A nanobody against an Acinetobacter tetracyclin repressor-like protein

The target, an Acinetobacter tetracyclin repressor-like C-terminal domain-containing protein, had this sequence: MEINLTQFEGTSDEIAEQIFKTIIYPMLQQMNQQDTESAKIFAFSIMWLGMGQYAQFFPTDNAKKSINLTVEKLIEKLKQQRSEFKV

The starting nanobody had this sequence: QVQLQESGGGLVQAGSSLRLACAATGSTSNIFAIGWYRQAPGKQRGMVAIILLEELIFYADSVKGRFTISRDNAKNTVYLQMNSLKPEDTATYYCHALILPVNPSAKGDTSYWGQGTQVTVSS

Predicted complex (target, then binder):
């Protein structure tokens, strides 16, 4: 099966956003409506595959550093989100 | 809403330097990626340099070692220092910012472009 990349145009980060919003996120939502545990496994698996492919571009220590930075930024944003609901 | 305004372009001789600036205003606290793209006539727009998550920097191979991207958080401004300029660097340079919220169903535009600034390098 071949995916036509010309269906998703823009900068690399814009293309990633388009793919996630139009394909991955709707599938995840549909799984969650039927079985939340299946949705968790799907989300974790997508995360693992993405991190694995990203890491291939770097020496292992550098990949670890940039992945850890990403985790730190995500958690920071998540805490901000949850704090806003308490106010 | 983010607004981006480029400055610093011009006409220079090969081997010269230029410094581009991109001033970001508006709702800038959630910028995921900000950087520089360029487009020469008849060519597709290509990435030059980009900062992700305020710290991760990537360069196109054609500019590594000659260009440096940097950021001044106090001014919400991103700079592109361009050294050892070549005629093939001639292009319109655009600033681009992408906002990726944690919740992908958030409404509103996520991708923002400046108007562009021309860089012309003569031999």
């Amino acid at each position: 099966m071949e995916i036509n990349l010309t269906q998703f145009e823009g900068t690399s980060d814009e293309i990633a956003e388009q793919i996630f919003k139009t394909i991955i996120y709707p599938m995840l939502q549909q799984m969650n409506q039927q079985d939340t545990e299946s949705a968790k496994i799907f989300a974790f698996s997508i995360m693992w595959l993405g991190m694995g492919q990203y890491a291939q571009f770097f020496p292992t220590d550098n990949a670890k550093k940039s992945i850890n930075l990403t985790v730190e930024k995500l958690i920071e944003k998540l805490k901000q989100q949850r704090s806003e609901f308490k106010v | 809403q983010v607004q981006l305004q480029e400055s610093g372009g011009g006409l220079v001789q090969a081997g010269s330097s230029l410094r581009l600036a991109c001033a970001a205003t508006g709702s800038t606290s959630n910028i995921f990626a900000i950087g520089w793209y360029r487009q020469a006539p008849g060519k597709q727009r290509g990435m030059v340099a980009i900062i992700l998550l305020e710290e991760l920097i990537f360069y196109a191979d054609s500019v590594k070692g000659r260009f440096t991207i940097s950021r001044d958080n106090a001014k919400n401004t991103v700079y592109l220092q361009m050294n050892s300029l070549k005629p093939e660097d001639t292009a319109t340079y655009y600033c681009h910012a992408l906002i990726l919220p944690v919740n992908p169903s958030a409404k509103g535009d996520t991708s923002y472009w400046g108007q562009g600034t021309q860089v012309t390098v003569s031999s």

The site was mostly helical. On the target, acidic D13, E14 and E17 lay near T11 and a patch formed by F20, K21 and Y25, while a stretch from S66 to Q81 presented leucines and the lysines K73 and K77. The binder's CDR3 loop met the acidic residues and the patch and reached target L74 and K77, and its CDR2 lay against target S66, L69, T70 and K73.

All structures and binding outcomes described here came from computation, not measurement. Residues are numbered sequentially along each chain, without an antibody numbering scheme. Every substitution was in the binder, and each variant was compared with the parent sequence, the best design up to that point.

L100P replaced a CDR3 leucine that rested against target E17. The variant was predicted to bind worse. Proline only grazed E17, probably because its short ring could not match leucine's reach, and it may also have constrained the loop.

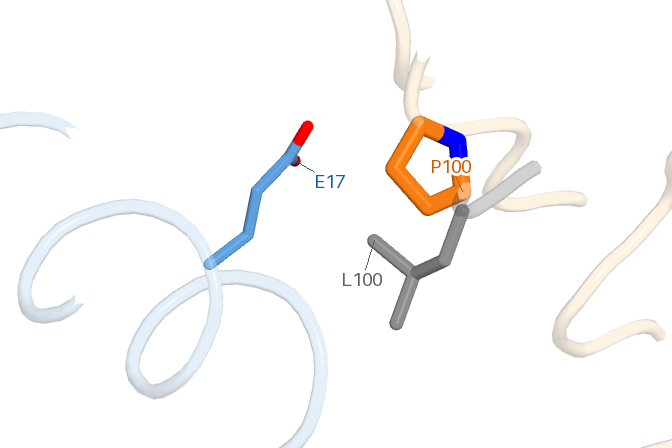
L100P beside target E17, with the old side chain gray, the new one orange and target residues blue. Here and below, any dashes link polar atoms that lie close in one sampled model; some don't hold up in repeat predictions, and the text doesn't count them.

L53Q/H96N/S111K altered a CDR2 leucine lying on target T70 and K73, and two CDR3 residues hydrogen-bonded to target E14. Predicted binding was far worse, and the binder could not be placed reliably. Disturbing both ends of the site may have been too much, but no single substitution could be blamed.

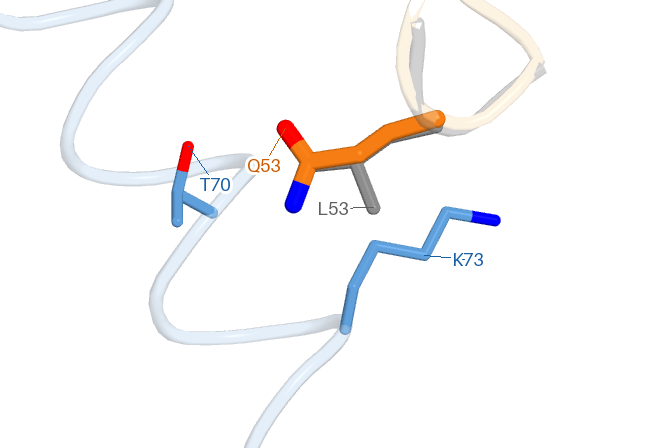
L53Q near target T70 and K73, with the variant laid onto the earlier design's pose.

L98F enlarged a CDR3 residue that touched target D13. This variant was predicted to bind about as well as the parent sequence, which was retained. The ring reached target E14 and E17 as well as D13, but extra nonpolar contact presumably offered little to carboxylates, which favor hydrogen-bond donors.

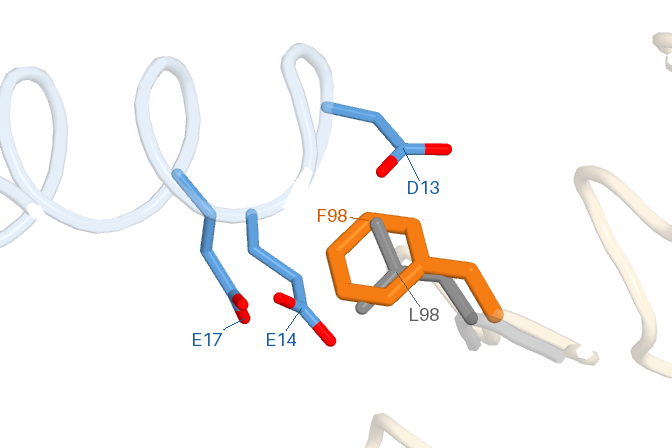
L98F with target D13, E14 and E17.

In L56G/I57A/T110S, the original CDR2 leucine lay against target S66 and L69, the isoleucine had no stable partner, and the CDR3 threonine hydrogen-bonded to target E17. The variant was predicted to bind far worse. No dependable pose emerged, though shortening all three side chains plausibly removed packing and loosened CDR2.

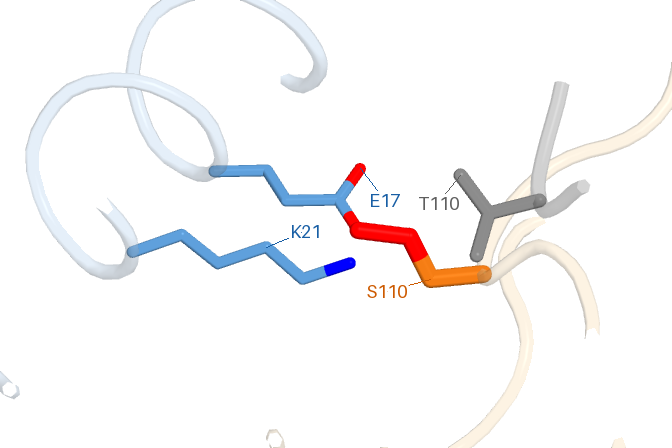
T110S with target E17 and K21.

L56I/L98E/S105K changed the leucine on target S66 and L69, the leucine on target D13, and a CDR3 serine that brushed target Y25. Binding was predicted to be far worse, with the binder's position uncertain. Repulsion between the new glutamate and the target's acidic cluster was one possible cause.

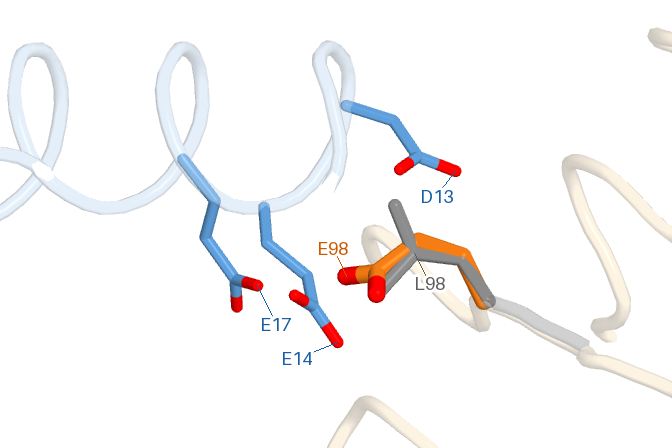
L98E with target D13, E14 and E17.

L100F put an aromatic ring in place of the leucine on target E17. This alone left the variant predicted to bind far worse, without a credible pose. Since proline had also fared poorly, the position seemed to need something close to leucine's size and flexibility.

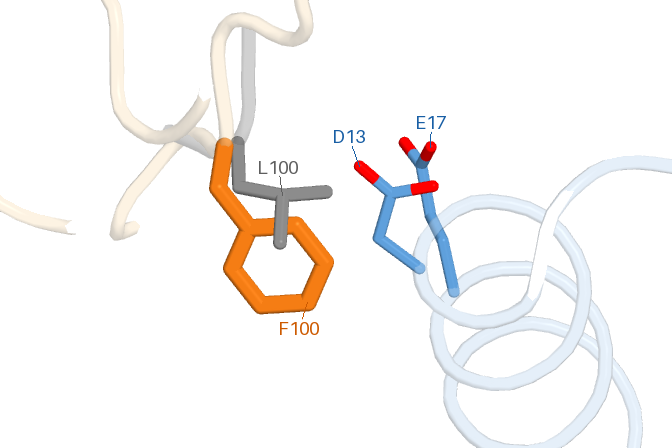
L100F with target D13 and E17.

L56W introduced tryptophan where leucine had met target S66 and L69. The prediction was for far worse binding, and no convincing complex was obtained. The large, rigid indole may have been a poor match for the surface that leucine fitted.

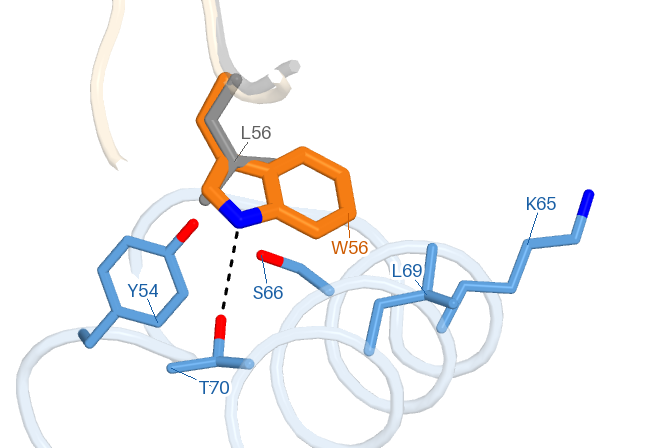
L56W among target Y54, K65, S66, L69 and T70.

I50K replaced a CDR2 isoleucine that made only glancing contact with target D13. The variant was predicted to bind better and became the parent sequence. Lysine formed a salt bridge with D13, while a contact between binder F58 and target F58 disappeared. A long, positive side chain evidently suited an acid that isoleucine had left unpaired.

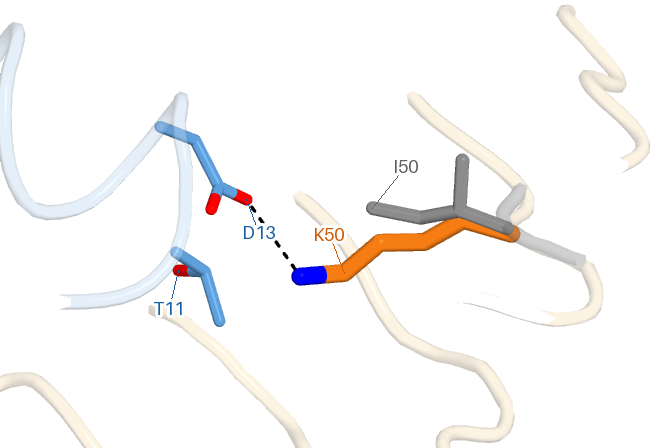
I50K with target T11 and D13.

L53N/L56N/L100R made polar residues of the leucines on target T70 and K73, on S66 and L69, and on E17. The variant was predicted to bind far worse. Binder N56 hydrogen-bonded to target S66 and binder R100 formed a salt bridge with target E17, but the CDR2 contacts with target T70 and L69 at these positions were lost, and binder P104 left target K21 and Y25. The new polar bonds apparently did not repay the lost packing.

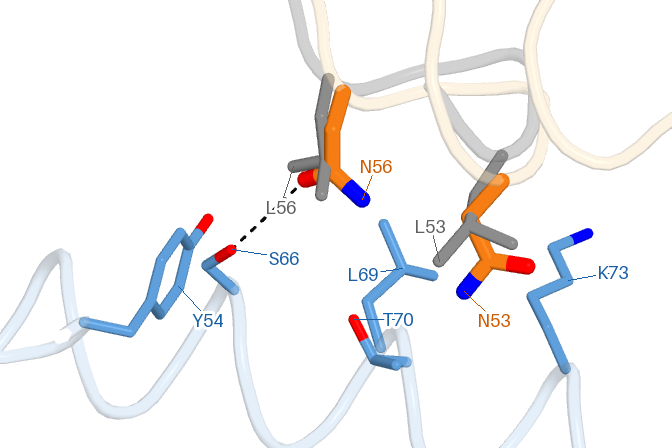
L56N and L53N with target Y54, S66, L69, T70 and K73.

L53P/L98F/P104R changed the leucines on target T70 and K73 and on D13, along with a CDR3 proline that sat against target F20, K21 and Y25. Far worse binding was predicted, and the pose was unresolved. L98F had earlier been neutral alone, so suspicion fell on proline distorting CDR2 or arginine approaching target K21.

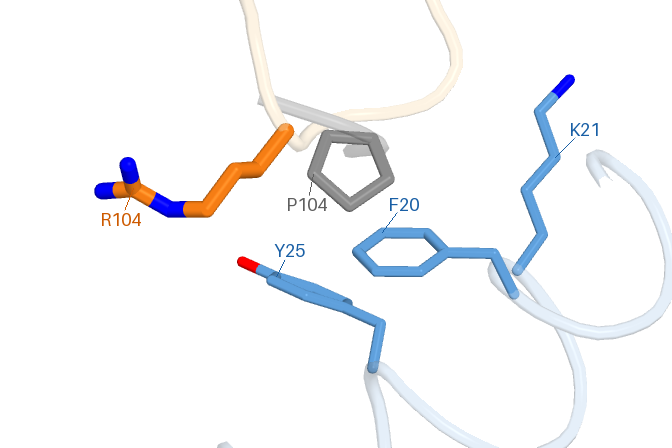
P104R with target F20, K21 and Y25.

L98H/P104Y/S105T involved the leucine on target D13, the proline on target F20, K21 and Y25, and the serine at the edge of Y25. This variant was predicted to bind better, and all three substitutions joined I50K in the parent sequence. Binder H98 hydrogen-bonded to target D13 and E17 and touched E14. Binder Y104 lay against target F20 and Y25 and hydrogen-bonded to E17, while binder T105 remained marginal. Elsewhere, binder E55 gained a salt bridge with target K73. Rings able to donate hydrogen bonds probably suited this acidic surface, although the credit could not be divided.

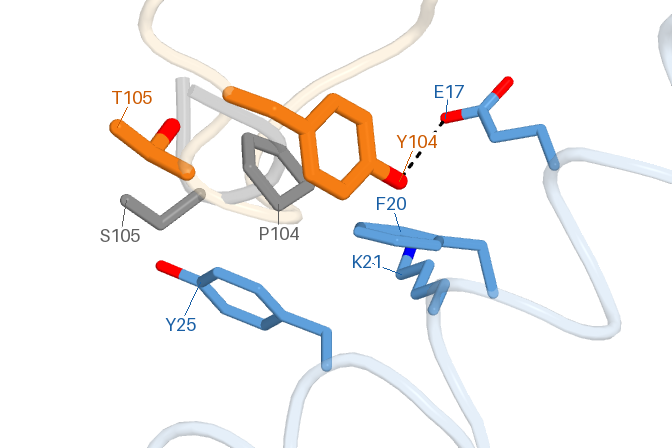
P104Y and S105T with target E17, F20, K21 and Y25.

E55R/Y104P/T105S reversed the charge of the CDR2 glutamate that touched target L69 and paired with K73. It also removed the tyrosine on target E17, F20 and Y25 and the threonine near Y25. Predicted binding was far worse, with no trustworthy placement. Arginine facing a lysine, together with loss of the tyrosine, offered a plausible explanation.

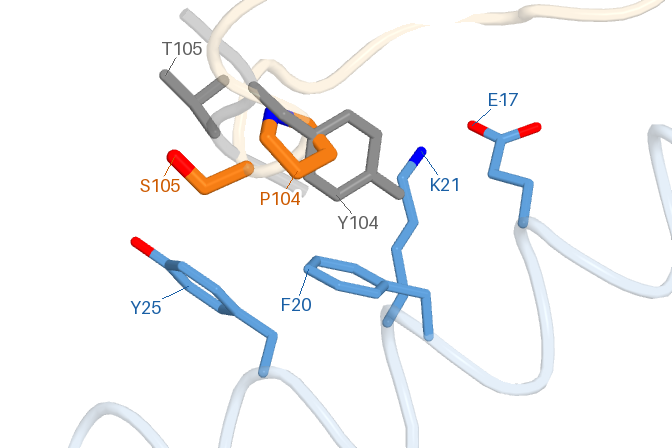
Y104P and T105S with target E17, F20, K21 and Y25.

E55L/V102Q/Y104F removed the charge paired with target K73, a CDR3 valine on target L74 and K77, and the hydroxyl bonded to target E17. The variant was predicted to bind far worse. Binder L55 touched K73 without a salt bridge, Q102 merely skimmed target Q81, and F104 kept to the aromatic patch without bonding to E17. Each substitution gave up an interaction, and the losses may have accumulated.

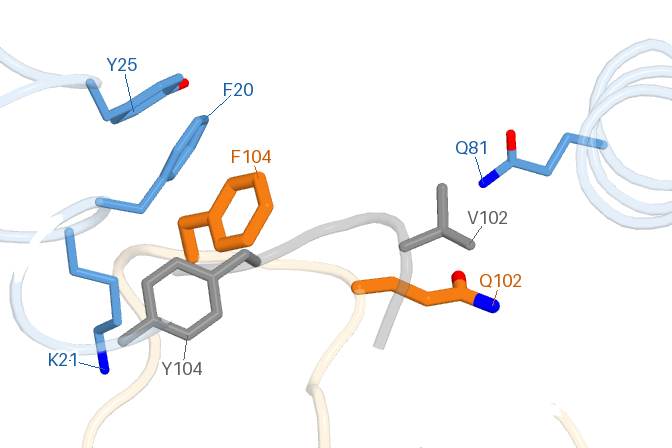
Y104F and V102Q with target F20, K21, Y25 and Q81, the old binder laid onto the new pose.

E54S/T105Y/T110K replaced another CDR2 glutamate paired with target K73, the threonine near target Y25, and the threonine bonded to target E17. It was predicted to bind worse. None of the new residues held a lasting contact, and binder A106 lost its contacts with target K21 and Y25. The lysine did not pair with E17, suggesting that complementary charge also needed the right geometry.

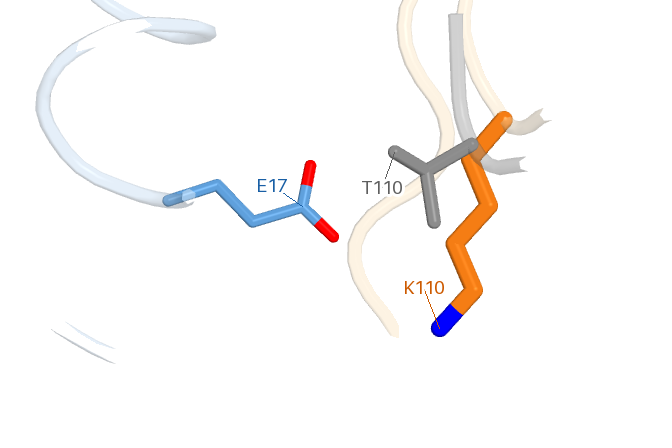
T110K with target E17.

K50V/L100N/S111K changed the binder's partners for target D13, E17 and E14, respectively. The result was far worse predicted binding. Valine and asparagine made no persistent contacts, lysine touched E14 without a hydrogen bond or salt bridge, and binder Y104 lost its bond to E17. The hold on the acidic cluster seemed to have loosened throughout.

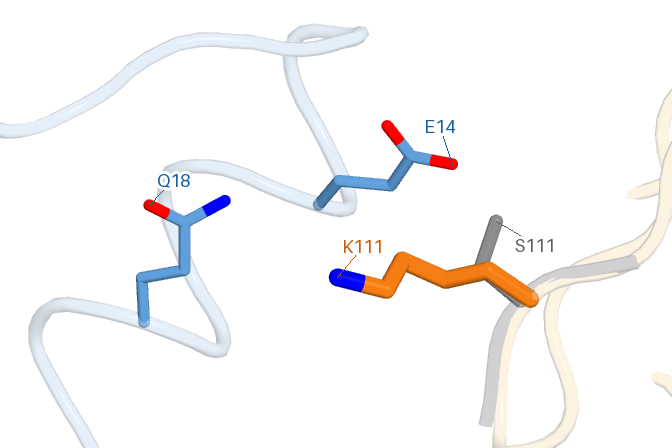
S111K with target E14 and Q18.

K50I/H98L/Y104P restored the starting residues in place of those bonded to target D13 and E17, leaving only S105T. The variant was predicted to bind far worse. Some nonpolar contact remained, but the salt bridge and hydrogen bonds at these positions were gone. This implied that the earlier gains had depended mainly on these positions as a group, rather than on S105T alone.

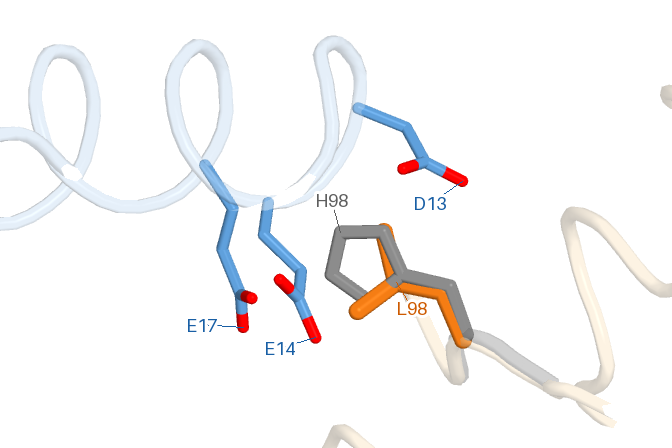
H98L with target D13, E14 and E17.

Y104M exchanged the tyrosine on target E17, F20 and Y25 for a flexible, nonpolar chain. Binding was predicted to be worse. Methionine still touched F20 and Y25 but not E17, and the salt bridge between binder E55 and target K73 also lapsed. This single substitution suggested that tyrosine's value lay in combining packing with a hydrogen bond.

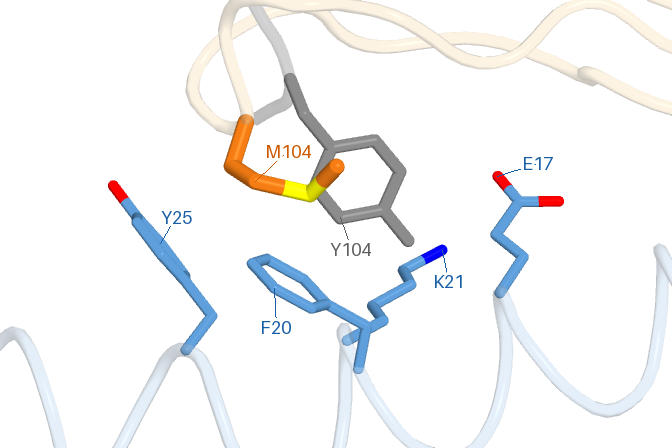
Y104M with target E17, F20, K21 and Y25.

L53F/V102F/T110S altered the leucine on target T70 and K73, the valine on target L74 and K77, and the threonine bonded to target E17. The variant was predicted to bind worse. Serine kept the hydrogen bond, but binder F53 lost target K73, binder F102 traded target K77 for L78, and the backbone of binder S29 in CDR1 lost its bond to K77. The larger rings may have displaced the binder from these lysines.

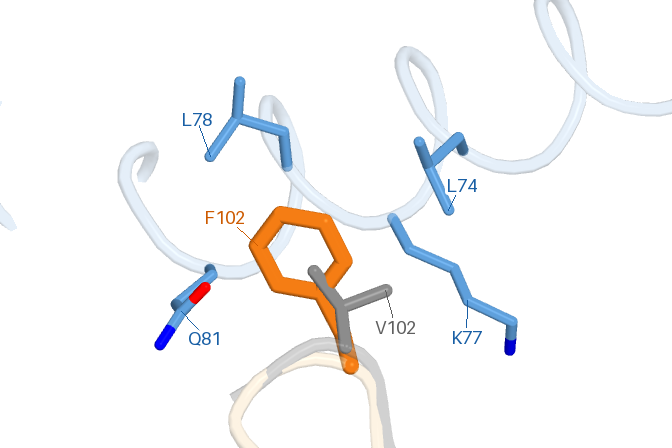
V102F with target L74, K77, L78 and Q81.

The best design overall carried I50K/L98H/P104Y/S105T. It was predicted to bind far better than the starting nanobody, although confidence in its modelled interface was only moderate. Its sequence was: QVQLQESGGGLVQAGSSLRLACAATGSTSNIFAIGWYRQAPGKQRGMVAKILLEELIFYADSVKGRFTISRDNAKNTVYLQMNSLKPEDTATYYCHAHILPVNYTAKGDTSYWGQGTQVTVSS

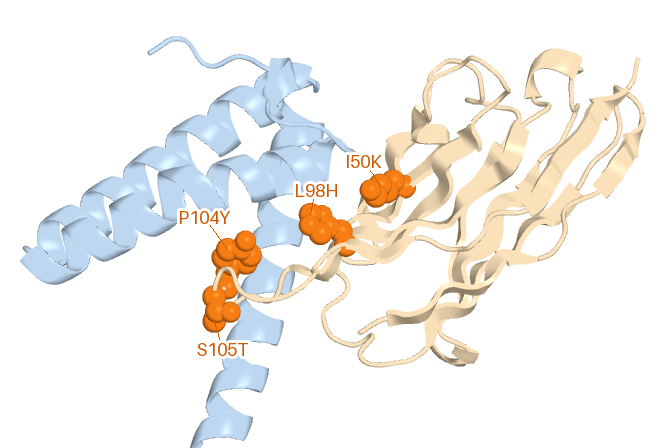
The final complex, with the target pale blue, the binder pale orange and side chains that differ from the start as orange spheres.

The predictions favored a binder that met the target's acidic cluster with well-placed donors: K50 for target D13, H98 for D13 and E17, H96 and S111 for E14, and T110 for E17. At binder position 104 they favored tyrosine, which covered target F20 and Y25 while bonding to E17. Binder E54 and E55 supplied negative charge opposite target K73. Aliphatic residues of moderate size completed the fit, with L53 on target T70 and K73, L56 on S66 and L69, L100 on E17, and V102 on L74 and K77. Framework Y37 and W113 rested on target T11 but were never varied.

The clearest things to avoid were tryptophan at binder position 56, proline or phenylalanine at 100, and methionine at 104. With less certainty, because the substitutions came in combination, the predictions also disfavored like charges facing each other, polar replacements for the packing leucines, and lysine in place of the short hydroxyl side chains at 110 and 111.